User: The target is a DUF4911 domain-containing protein from an unclassified member of Caudoviricetes, and the binder is an antibody Fv made of VH and VL.
Target sequence: MLEFKIKCVRGRRMYKLFSFLREVLYGRGVISSTVIDWELGEITLSIFAPGEEETLTEEIKQYCEQHSSLTFLS
Starting binder, numbered sequentially along each chain: VH: QVQLQESGAEVMKPGASVKISCKATGYIFTNYDIEWVKQRPGHGLEWIGEIDLGYGFIYYNEKFKGKATFTADTSSNTAYMQLSSLTSEDSAVYYCARDDDDDVYWGQGTTLTVSS VL: DIELTQSPATLSVTPGDSVSLSCRASQSVNSDLHWYQQKSHESPRLLIKYANERASGIPSRFSGSGSGTDFTLSINSVETEDFGMYFCQQVNSYPLTFGGGTKLEIK

Predicted starting complex, target first:
């Protein structure tokens, strides 16, 4: 079970982040829980993706690095 | 330097379709979105929608669903918007824009005139 | 859809005056609001991004403030090149929307 915390400071980017997650997880895993702190802009995700943990972590980190409104926290 | 070059002015008849192009230079095309905006005199600016060129996500303003269709050709770094079933209401200047979390860059605009 | 109401519709001033333009959103857009200038026959020019950040190359006489639903564009000591249309745009939620604009004109 992977757990990520991502800071997102832009409303539109948050929608796009979930579109990206839906695409990258297709056939590889599922989001098992999502907690959003709207005031802080922090998203905590739990992802079930057996055998894909290292690769998915890197892809998600790279996506966050591409977008200045996103910060990969943990 | 980021630059968006749109296709030239179009004069079309009602009922026709038109395809407006937006060629991007100065950045990695698939890393950013292209948005489309309509401007008519007296009606201000209307957001038509956007295409995410990396992952293929497309969002249309509900007002333009069925009217506008977005496509892109990544080999030529060109985004397209097709407008179908043209009416005089479609006469406008159409802009493409690259909008990301940091900056916005606009094309020069394409004037479309629909007349009988 | 989030409606943006700009006021006043027209603002007549003499060069050297300082002015404020208002943009009010029908619901919170946090700080996800842009300000544009548009002169006749030109594309919009980004002035202020995300409520209060000047875009590259924009003179310091332009500033933005506000968050949530009430936003202000301020122009300190208007210059002759500043006359034209000013639009706000919210970029928080789909569909993205623009205000109706404020025309800044010479008195």
């Amino acid at each position: 079970m992977l757990e990520f915390k991502i800071k997102c400071v832009r409303g539109r980017r948050m929608y796009k982040l979930f579109s990206f997650l839906r695409e990258v997880l297709y056939g590889r895993g599922v989001i098992s829980s999502t907690v959003i702190d709207w005031e802080l802009g922090e998203i905590t995700l739990s992802i079930f993706a057996p055998g894909e943990e290292e690769t998915l972590t890197e892809e998600i980190k790279q996506y966050c690095e591409q977008h200045s409104s996103l910060t990969f926290l943990s | 330097q980021v630059q968006l070059q749109e296709s030239g002015a179009e004069v079309m008849k009602p009922g026709a379709s038109v395809k407006i192009s937006c060629k991007a230079t100065g950045y990695i095309f698939t890393n950013y979105d292209i948005e489309w905006v309509k401007q008519r005199p007296g009606h201000g600016l209307e957001w038509i929608g956007e295409i995410d060129l990396g992952y293929g996500f497309i969002y249309y303003n509900e007002k333009f669903k069925g009217k506008a269709t977005f496509t892109a050709d990544t080999s030529s770094n060109t985004a397209y918007m097709q407008l179908s079933s043209l009416t005089s209401e479609d006469s406008a200047v159409y802009y493409c824009a690259r909008d990301d979390d940091d900056d916005v860059y606009w094309g020069q605009g394409t004037t479309l005139t629909v007349s009988s | 859809d989030i409606e943006l109401t700009q006021s006043p519709a027209t603002l007549s001033v003499t060069p050297g005056d300082s002015v404020s333009l208002s943009c009010r959103a029908s619901q919170s857009v946090n700080s996800d609001l842009h300000w544009y200038q548009q002169k006749s026959h030109e594309s919009p020019r980004l002035l202020i991004k995300y409520a209060n950040e000047r875009a590259s190359g924009i003179p310091s006489r332009f500033s933005g403030s506000g968050s949530g639903t009430d936003f202000t564009l301020s122009i300190n000591s208007v210059e002759t090149e500043d006359f034209g249309m000013y639009f706000c745009q919210q970029v928080n939620s789909y569909p993205l929307t623009f205000g109706g604009g404020t025309k800044l004109e010479i008195k």
Structures and binding effects here are all computed, and none has been tested by experiment. The first variant is VH D99N/D100S/D101G with VL Y50F. In CDR-H3, D99 salt-bridges target R12, D100 only grazes it, and D101 salt-bridges R13 and both packs on and hydrogen-bonds to S69. Y50, in CDR-L2, packs on target R10. Do these edits improve binding, or are they a liability?

Expert: They're a liability: binding is predicted to be far worse, so the starting design remains the running best. The model gives no trustworthy placement for the new side chains. A likely reason is charge, since three acids facing a basic patch of the target become neutral. With four edits made together, none can be blamed alone.

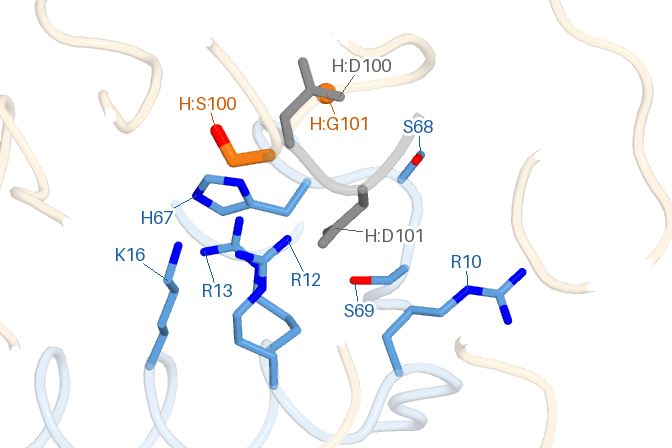
VH D101G and D100S near target R12, R13 and S69, with the variant laid onto the earlier design's pose; old side chains are gray, new ones orange and target residues blue. Only one of the repeated predictions is pictured each time, with dashes for its possible hydrogen bonds; the text follows the consensus of the predictions, so the two can differ.

User: Next, a single edit in CDR-L1, VL D32A. D32 salt-bridges and packs on target R10, and its side chain hydrogen-bonds to the backbone of G11. True or false: with D32A, the binder no longer binds the target as well as the running best?

Expert: True, by prediction, and the drop is large. The running best keeps D32. No reliable pose comes out for A32, so its contacts can't be read. Still, alanine has neither the charge to pair with R10 nor a polar group to reach G11, which probably accounts for the loss. Because this edit stands alone, the effect belongs to position 32.

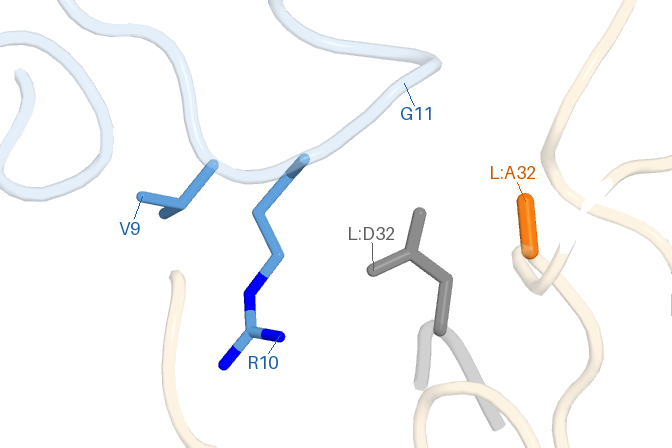
VL D32A beside target V9, R10 and G11.

User: Now VH G54K, in CDR-H2. G54 has no steady contact with the target. Does the edit make the binder–target association less stable?

Expert: No, the association is predicted to become more stable, and G54K joins the running best. K54 now hydrogen-bonds to target Q66. A long polar side chain can probably reach a neighbor that glycine, with no side chain, cannot.

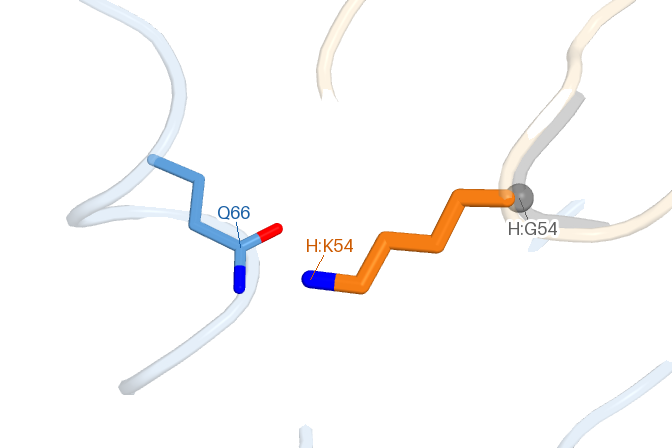
VH G54K and target Q66.

User: Then VH F57Y, also in CDR-H2. F57 packs on target S19, F20 and E23. Would the binder bind better or worse after F57Y?

Expert: Neither; the prediction is about the same, and the running best keeps F57. Y57 still packs on S19, though its contacts with F20 and E23 fade. The aromatic ring survives the edit, which may be why so little changes.

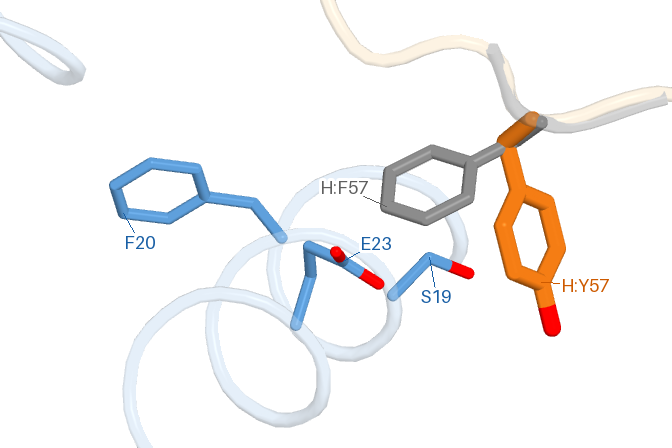
VH F57Y near target S19, F20 and E23.

User: Back to CDR-L1 with VL D32G. As before, D32 salt-bridges and packs on target R10 and hydrogen-bonds to the backbone of G11. Does D32G improve binding, or is it a liability?

Expert: It's a liability, with binding predicted to be far worse, so D32 stays. G32 makes no steady contact with the target. VH D101 picks up a hydrogen bond to the backbone of S68, but that doesn't appear to compensate. Like alanine, glycine removes the negative charge that faces R10.

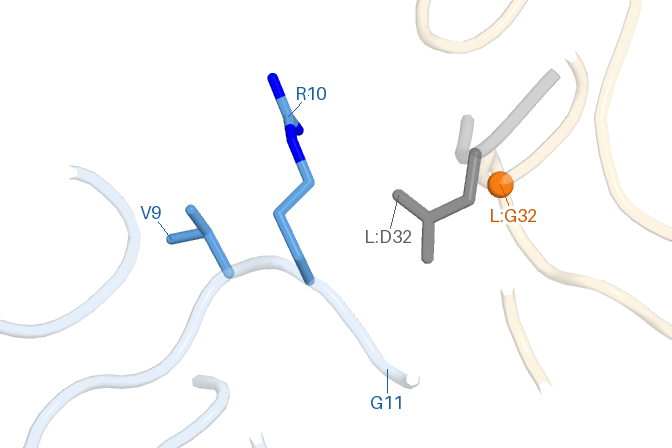
VL D32G beside target V9, R10 and G11.

User: The next variant is VH D33Q/E50Q/Y59S with VL E53Q. D33 in CDR-H1 salt-bridges target K16; E50 in CDR-H2 salt-bridges R12 and K16; Y59, also in CDR-H2, hydrogen-bonds to S19; and E53 in CDR-L2 salt-bridges R10. True or false: this variant no longer binds the target as well as the running best?

Expert: True; it is predicted to bind far less well, and none of the edits is kept. The new side chains have no dependable placement. Glutamine is polar but uncharged, so three acids lose their ability to form salt bridges with arginine and lysine. That is the probable cause, though the four edits can't be separated.

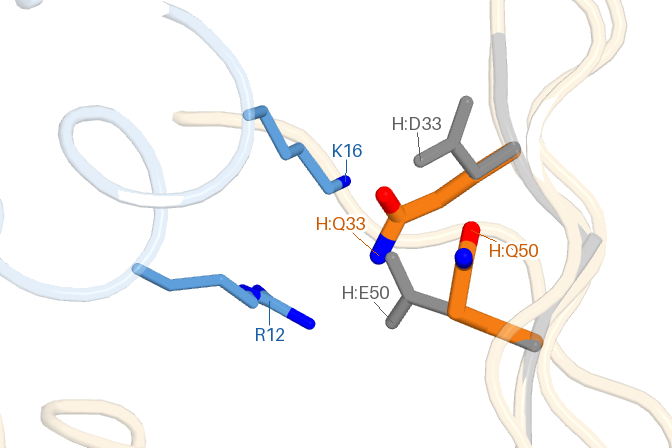
VH D33Q and E50Q near target R12 and K16, with the variant laid onto the earlier design's pose.

User: Now VH I58L with VL S93R. I58, in CDR-H2, has no steady target contact, and S93, in CDR-L3, just grazes target Y15. Does this pair make the association less stable?

Expert: No, it is predicted to be more stable, and both edits enter the running best. The contacts explain little of this. L58 still has no steady contact, and R93 only brushes Y15 and W38. Elsewhere, VH Y59 now packs on K16. Which edit helps is unresolved.

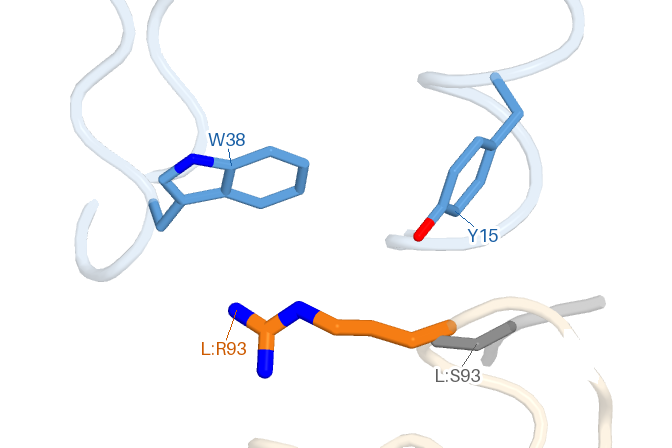
VL S93R near target Y15 and W38.

User: Next comes VH K54E/L58I with VL N92F/R93S; L58I and R93S restore the starting residues. In the running best, K54 hydrogen-bonds to target Q66, L58 has no steady contact, N92 in CDR-L3 shares a backbone-to-backbone hydrogen bond with R12, and R93 brushes Y15 and W38. Would the binder bind better or worse after these edits?

Expert: Worse, according to the prediction, so the running best is unchanged. E54 only skims Q66 and H67. F92 keeps the backbone hydrogen bond with R12 and adds packing on G11, S93 packs on Y15, and VH D52 gains a salt bridge with K16. Those gains make the result hard to explain from contacts, and the four edits leave the cause open.

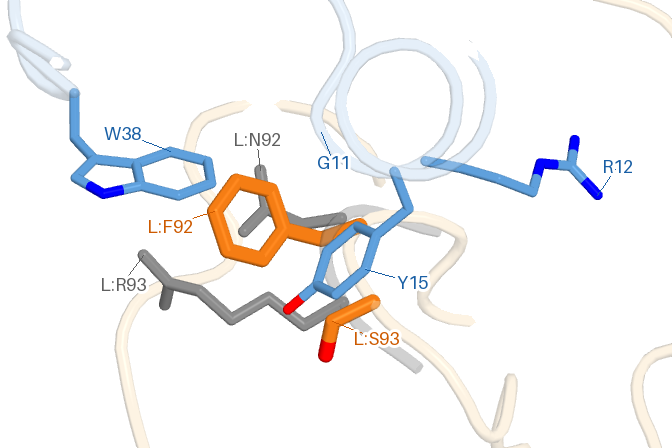
VL N92F and R93S near target G11, R12, Y15 and W38.

User: Consider VH D33P/D101Y. D33 salt-bridges target K16, while D101 salt-bridges R13 and both hydrogen-bonds to and packs on S69. Do these edits improve binding, or are they a liability?

Expert: They're a liability, and predicted to be a severe one; the running best keeps both aspartates. P33 has only marginal contact with K16. Y101 packs on R12, R13 and K16 and hydrogen-bonds to K16, and VH D52 gains a salt bridge with K16. Against that, VH D102 loses its hydrogen bond to S68 and VL E53 its salt bridge with R10. Giving up two negative charges beside basic residues is a plausible reason, but the edits aren't separated.

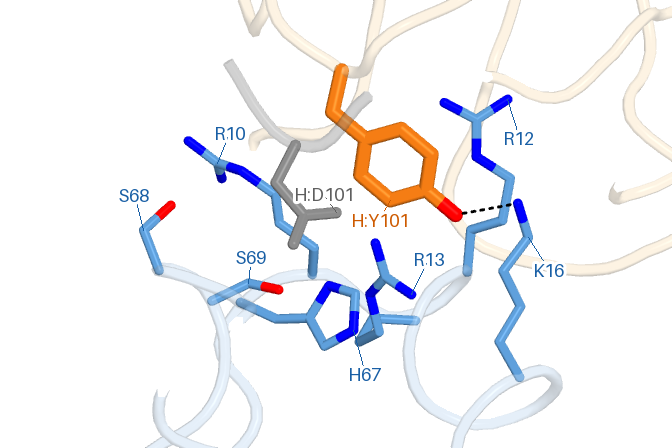
VH D101Y near target R12, R13, K16 and S69.

User: What about VH D102G with VL Y94L? D102, in CDR-H3, hydrogen-bonds to target S68, and Y94, in CDR-L3, packs on R12 and Y15. True or false: the binder no longer binds the target as well as the running best?

Expert: True, it is predicted to bind less well, and neither edit is carried forward. G102 has no steady contact, and L94 packs on Y15 but no longer on R12. VH D101 also stops packing on S69. There are gains, namely a salt bridge from VH D100 to R13 and a backbone-to-backbone hydrogen bond between VL V91 and R12. The losses fit what was removed, a polar side chain and an aromatic ring, but the shares of the two edits are unknown.

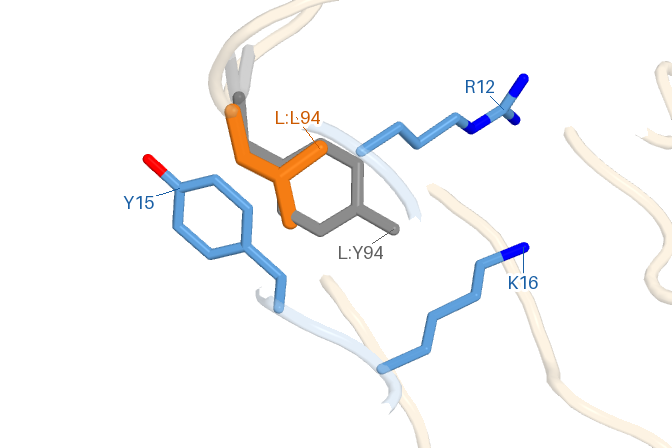
VL Y94L near target R12, Y15 and K16.

User: Now VH Y59F with VL N30S. Y59 packs on target K16 and hydrogen-bonds to S19; N30, in CDR-L1, lightly touches W38. Does this make the association less stable?

Expert: No, stability is predicted to be about the same, so the running best stands. F59 packs on Y15, K16 and S19 without the hydrogen bond, and S30 has no steady contact. Keeping the aromatic ring may offset the lost hydroxyl.

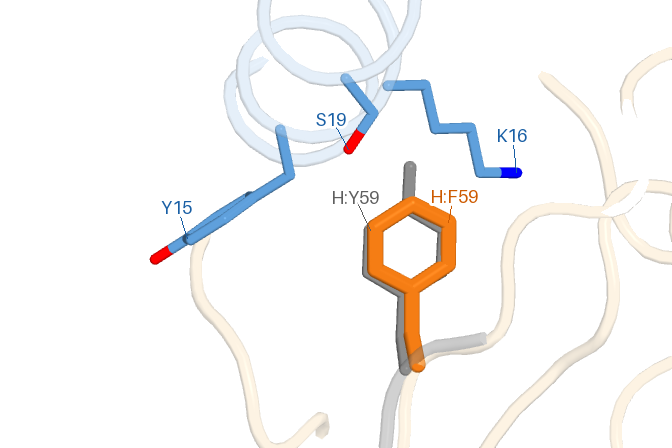
VH Y59F near target Y15, K16 and S19.

User: The next variant is VH K54L with VL D32V. K54 hydrogen-bonds to target Q66; D32 salt-bridges and packs on R10 and hydrogen-bonds to the backbone of G11. Would the binder bind better or worse?

Expert: Far worse, the model predicts, and neither edit is kept. L54 makes only slight contact with Q66, and V32 only slight contact with V9, R10 and G11. VL E53 also loses its salt bridge with R10. VH D101 gains a salt bridge with R10 and hydrogen bonds to the backbones of S68 and S69, apparently not enough to make up for it. Valine has bulk but no charge, so D32V probably carries much of the loss, in line with D32A and D32G; the share due to K54L is unclear.

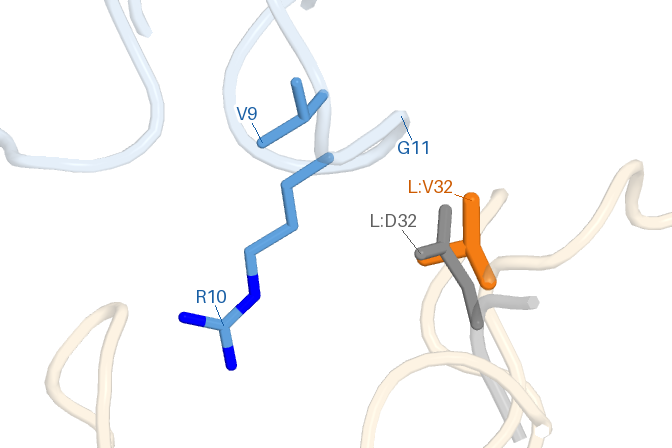
VL D32V beside target V9, R10 and G11.

User: VH Y59F returns, now with VL E53D. Y59 packs on target K16 and hydrogen-bonds to S19, and E53 salt-bridges R10. Do these edits improve binding, or are they a liability?

Expert: Neither; the variant is predicted to be neutral, and the running best keeps Y59 and E53. F59 packs on Y15 and K16. D53 has no steady contact, perhaps because aspartate is shorter than glutamate. The E53 salt bridge therefore looks less critical than the one from D32.

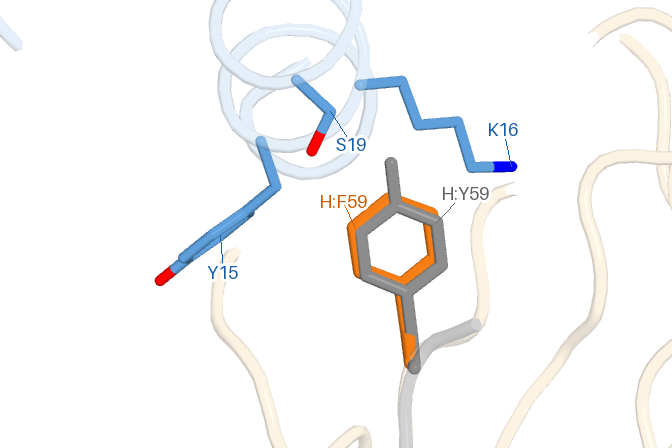
VH Y59F, here paired with VL E53D, near target Y15, K16 and S19.

User: Next, VH I28T/E50D/Y55W/D99S. I28, in CDR-H1, has no steady target contact. E50 salt-bridges K16, Y55 in CDR-H2 packs on F20 and Y63, and D99 packs on and salt-bridges R12. True or false: the binder no longer binds the target as well as the running best?

Expert: False; it is predicted to bind better, and all four edits join the running best. D50 salt-bridges both R12 and K16. W55 packs on F20 but not Y63, S99 only skims R12, and T28 still has no steady contact. VH D101 gains a hydrogen bond to the backbone of S69, and VL Y94 one to R12. The retained acid at position 50 may help cover for the charge lost at 99, but no single edit can claim the gain.

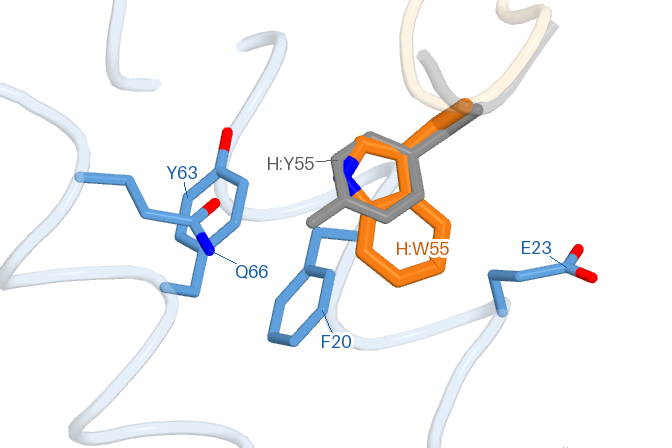
VH Y55W near target F20, E23, Y63 and Q66.

User: Now VH K54Q/F57E/S99N with VL N30G. K54 now only skims target Q66, F57 packs on S19, F20 and E23, S99 grazes R12, and N30 grazes W38 and E39. Does this make the association less stable?

Expert: Yes, it is predicted to be less stable, so the running best is unchanged. E57 hydrogen-bonds to S19 and salt-bridges R22, and N99 hydrogen-bonds to R12 through both backbone and side chain. Q54 and G30 have no steady contact. VH D33 gains a salt bridge with R12, D52 one with K16, and W55 packing on S19. However, D50 loses its salt bridge with K16, and Y59 loses both its packing on K16 and its hydrogen bond to S19. Replacing an aromatic ring with a charge beside F20 is a likely cost, though the edits are combined.

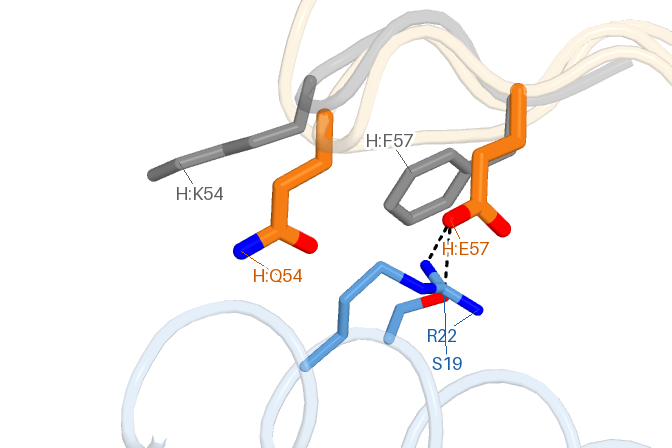
VH F57E and K54Q near target S19 and R22, with the old binder laid onto the new pose.

User: Which design is best overall?

Expert: The running best after VH I28T/E50D/Y55W/D99S. Relative to the start it carries those four edits plus VH G54K/I58L and VL S93R, and it is predicted to bind far better.
Final binder: VH: QVQLQESGAEVMKPGASVKISCKATGYTFTNYDIEWVKQRPGHGLEWIGDIDLKWGFLYYNEKFKGKATFTADTSSNTAYMQLSSLTSEDSAVYYCARSDDDDVYWGQGTTLTVSS VL: DIELTQSPATLSVTPGDSVSLSCRASQSVNSDLHWYQQKSHESPRLLIKYANERASGIPSRFSGSGSGTDFTLSINSVETEDFGMYFCQQVNRYPLTFGGGTKLEIK

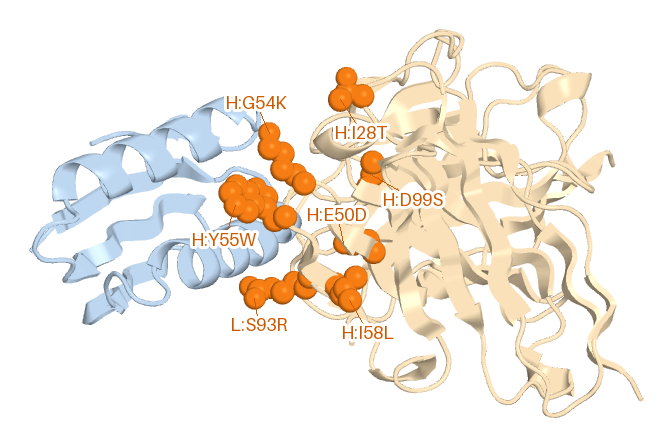
The whole final complex, with the target pale blue, the binder pale orange and the side chains that differ from the start shown as orange spheres.

User: So what does this target want from a binder?

Expert: Above all, the predictions favor negative charge facing its basic residues, R10, R12, R13 and K16. VL D32 is the clearest case: alanine and glycine each cost a great deal on their own, and valine did so in a pair. VH D33 and D101 also look best left as aspartate, though their replacements were always tested in combination. VH 50 seems to want an acid, with aspartate acceptable and glutamine suspect. Not every acid matters equally: VH D99S sits in an improved variant, and VL E53D in a neutral one.

Around S19 and F20, aromatic side chains are favored. VH 57 accepts phenylalanine or tyrosine, while glutamate appears in a weaker variant. VH 59 accepts tyrosine or phenylalanine, and tryptophan at VH 55 belongs to an improved set. VL Y94 and VH D102 are worth keeping, since losing both together weakens predicted binding.

At VH 54, lysine beats glycine on its own, and the variants with glutamate, leucine or glutamine there all do worse, though each has other edits too. VL S93R and VH I58L help as a pair, for reasons the contacts don't show. The main things to avoid are neutralizing the key acids and judging a variant by its new contacts alone, since several that gain contacts are still predicted to bind less well.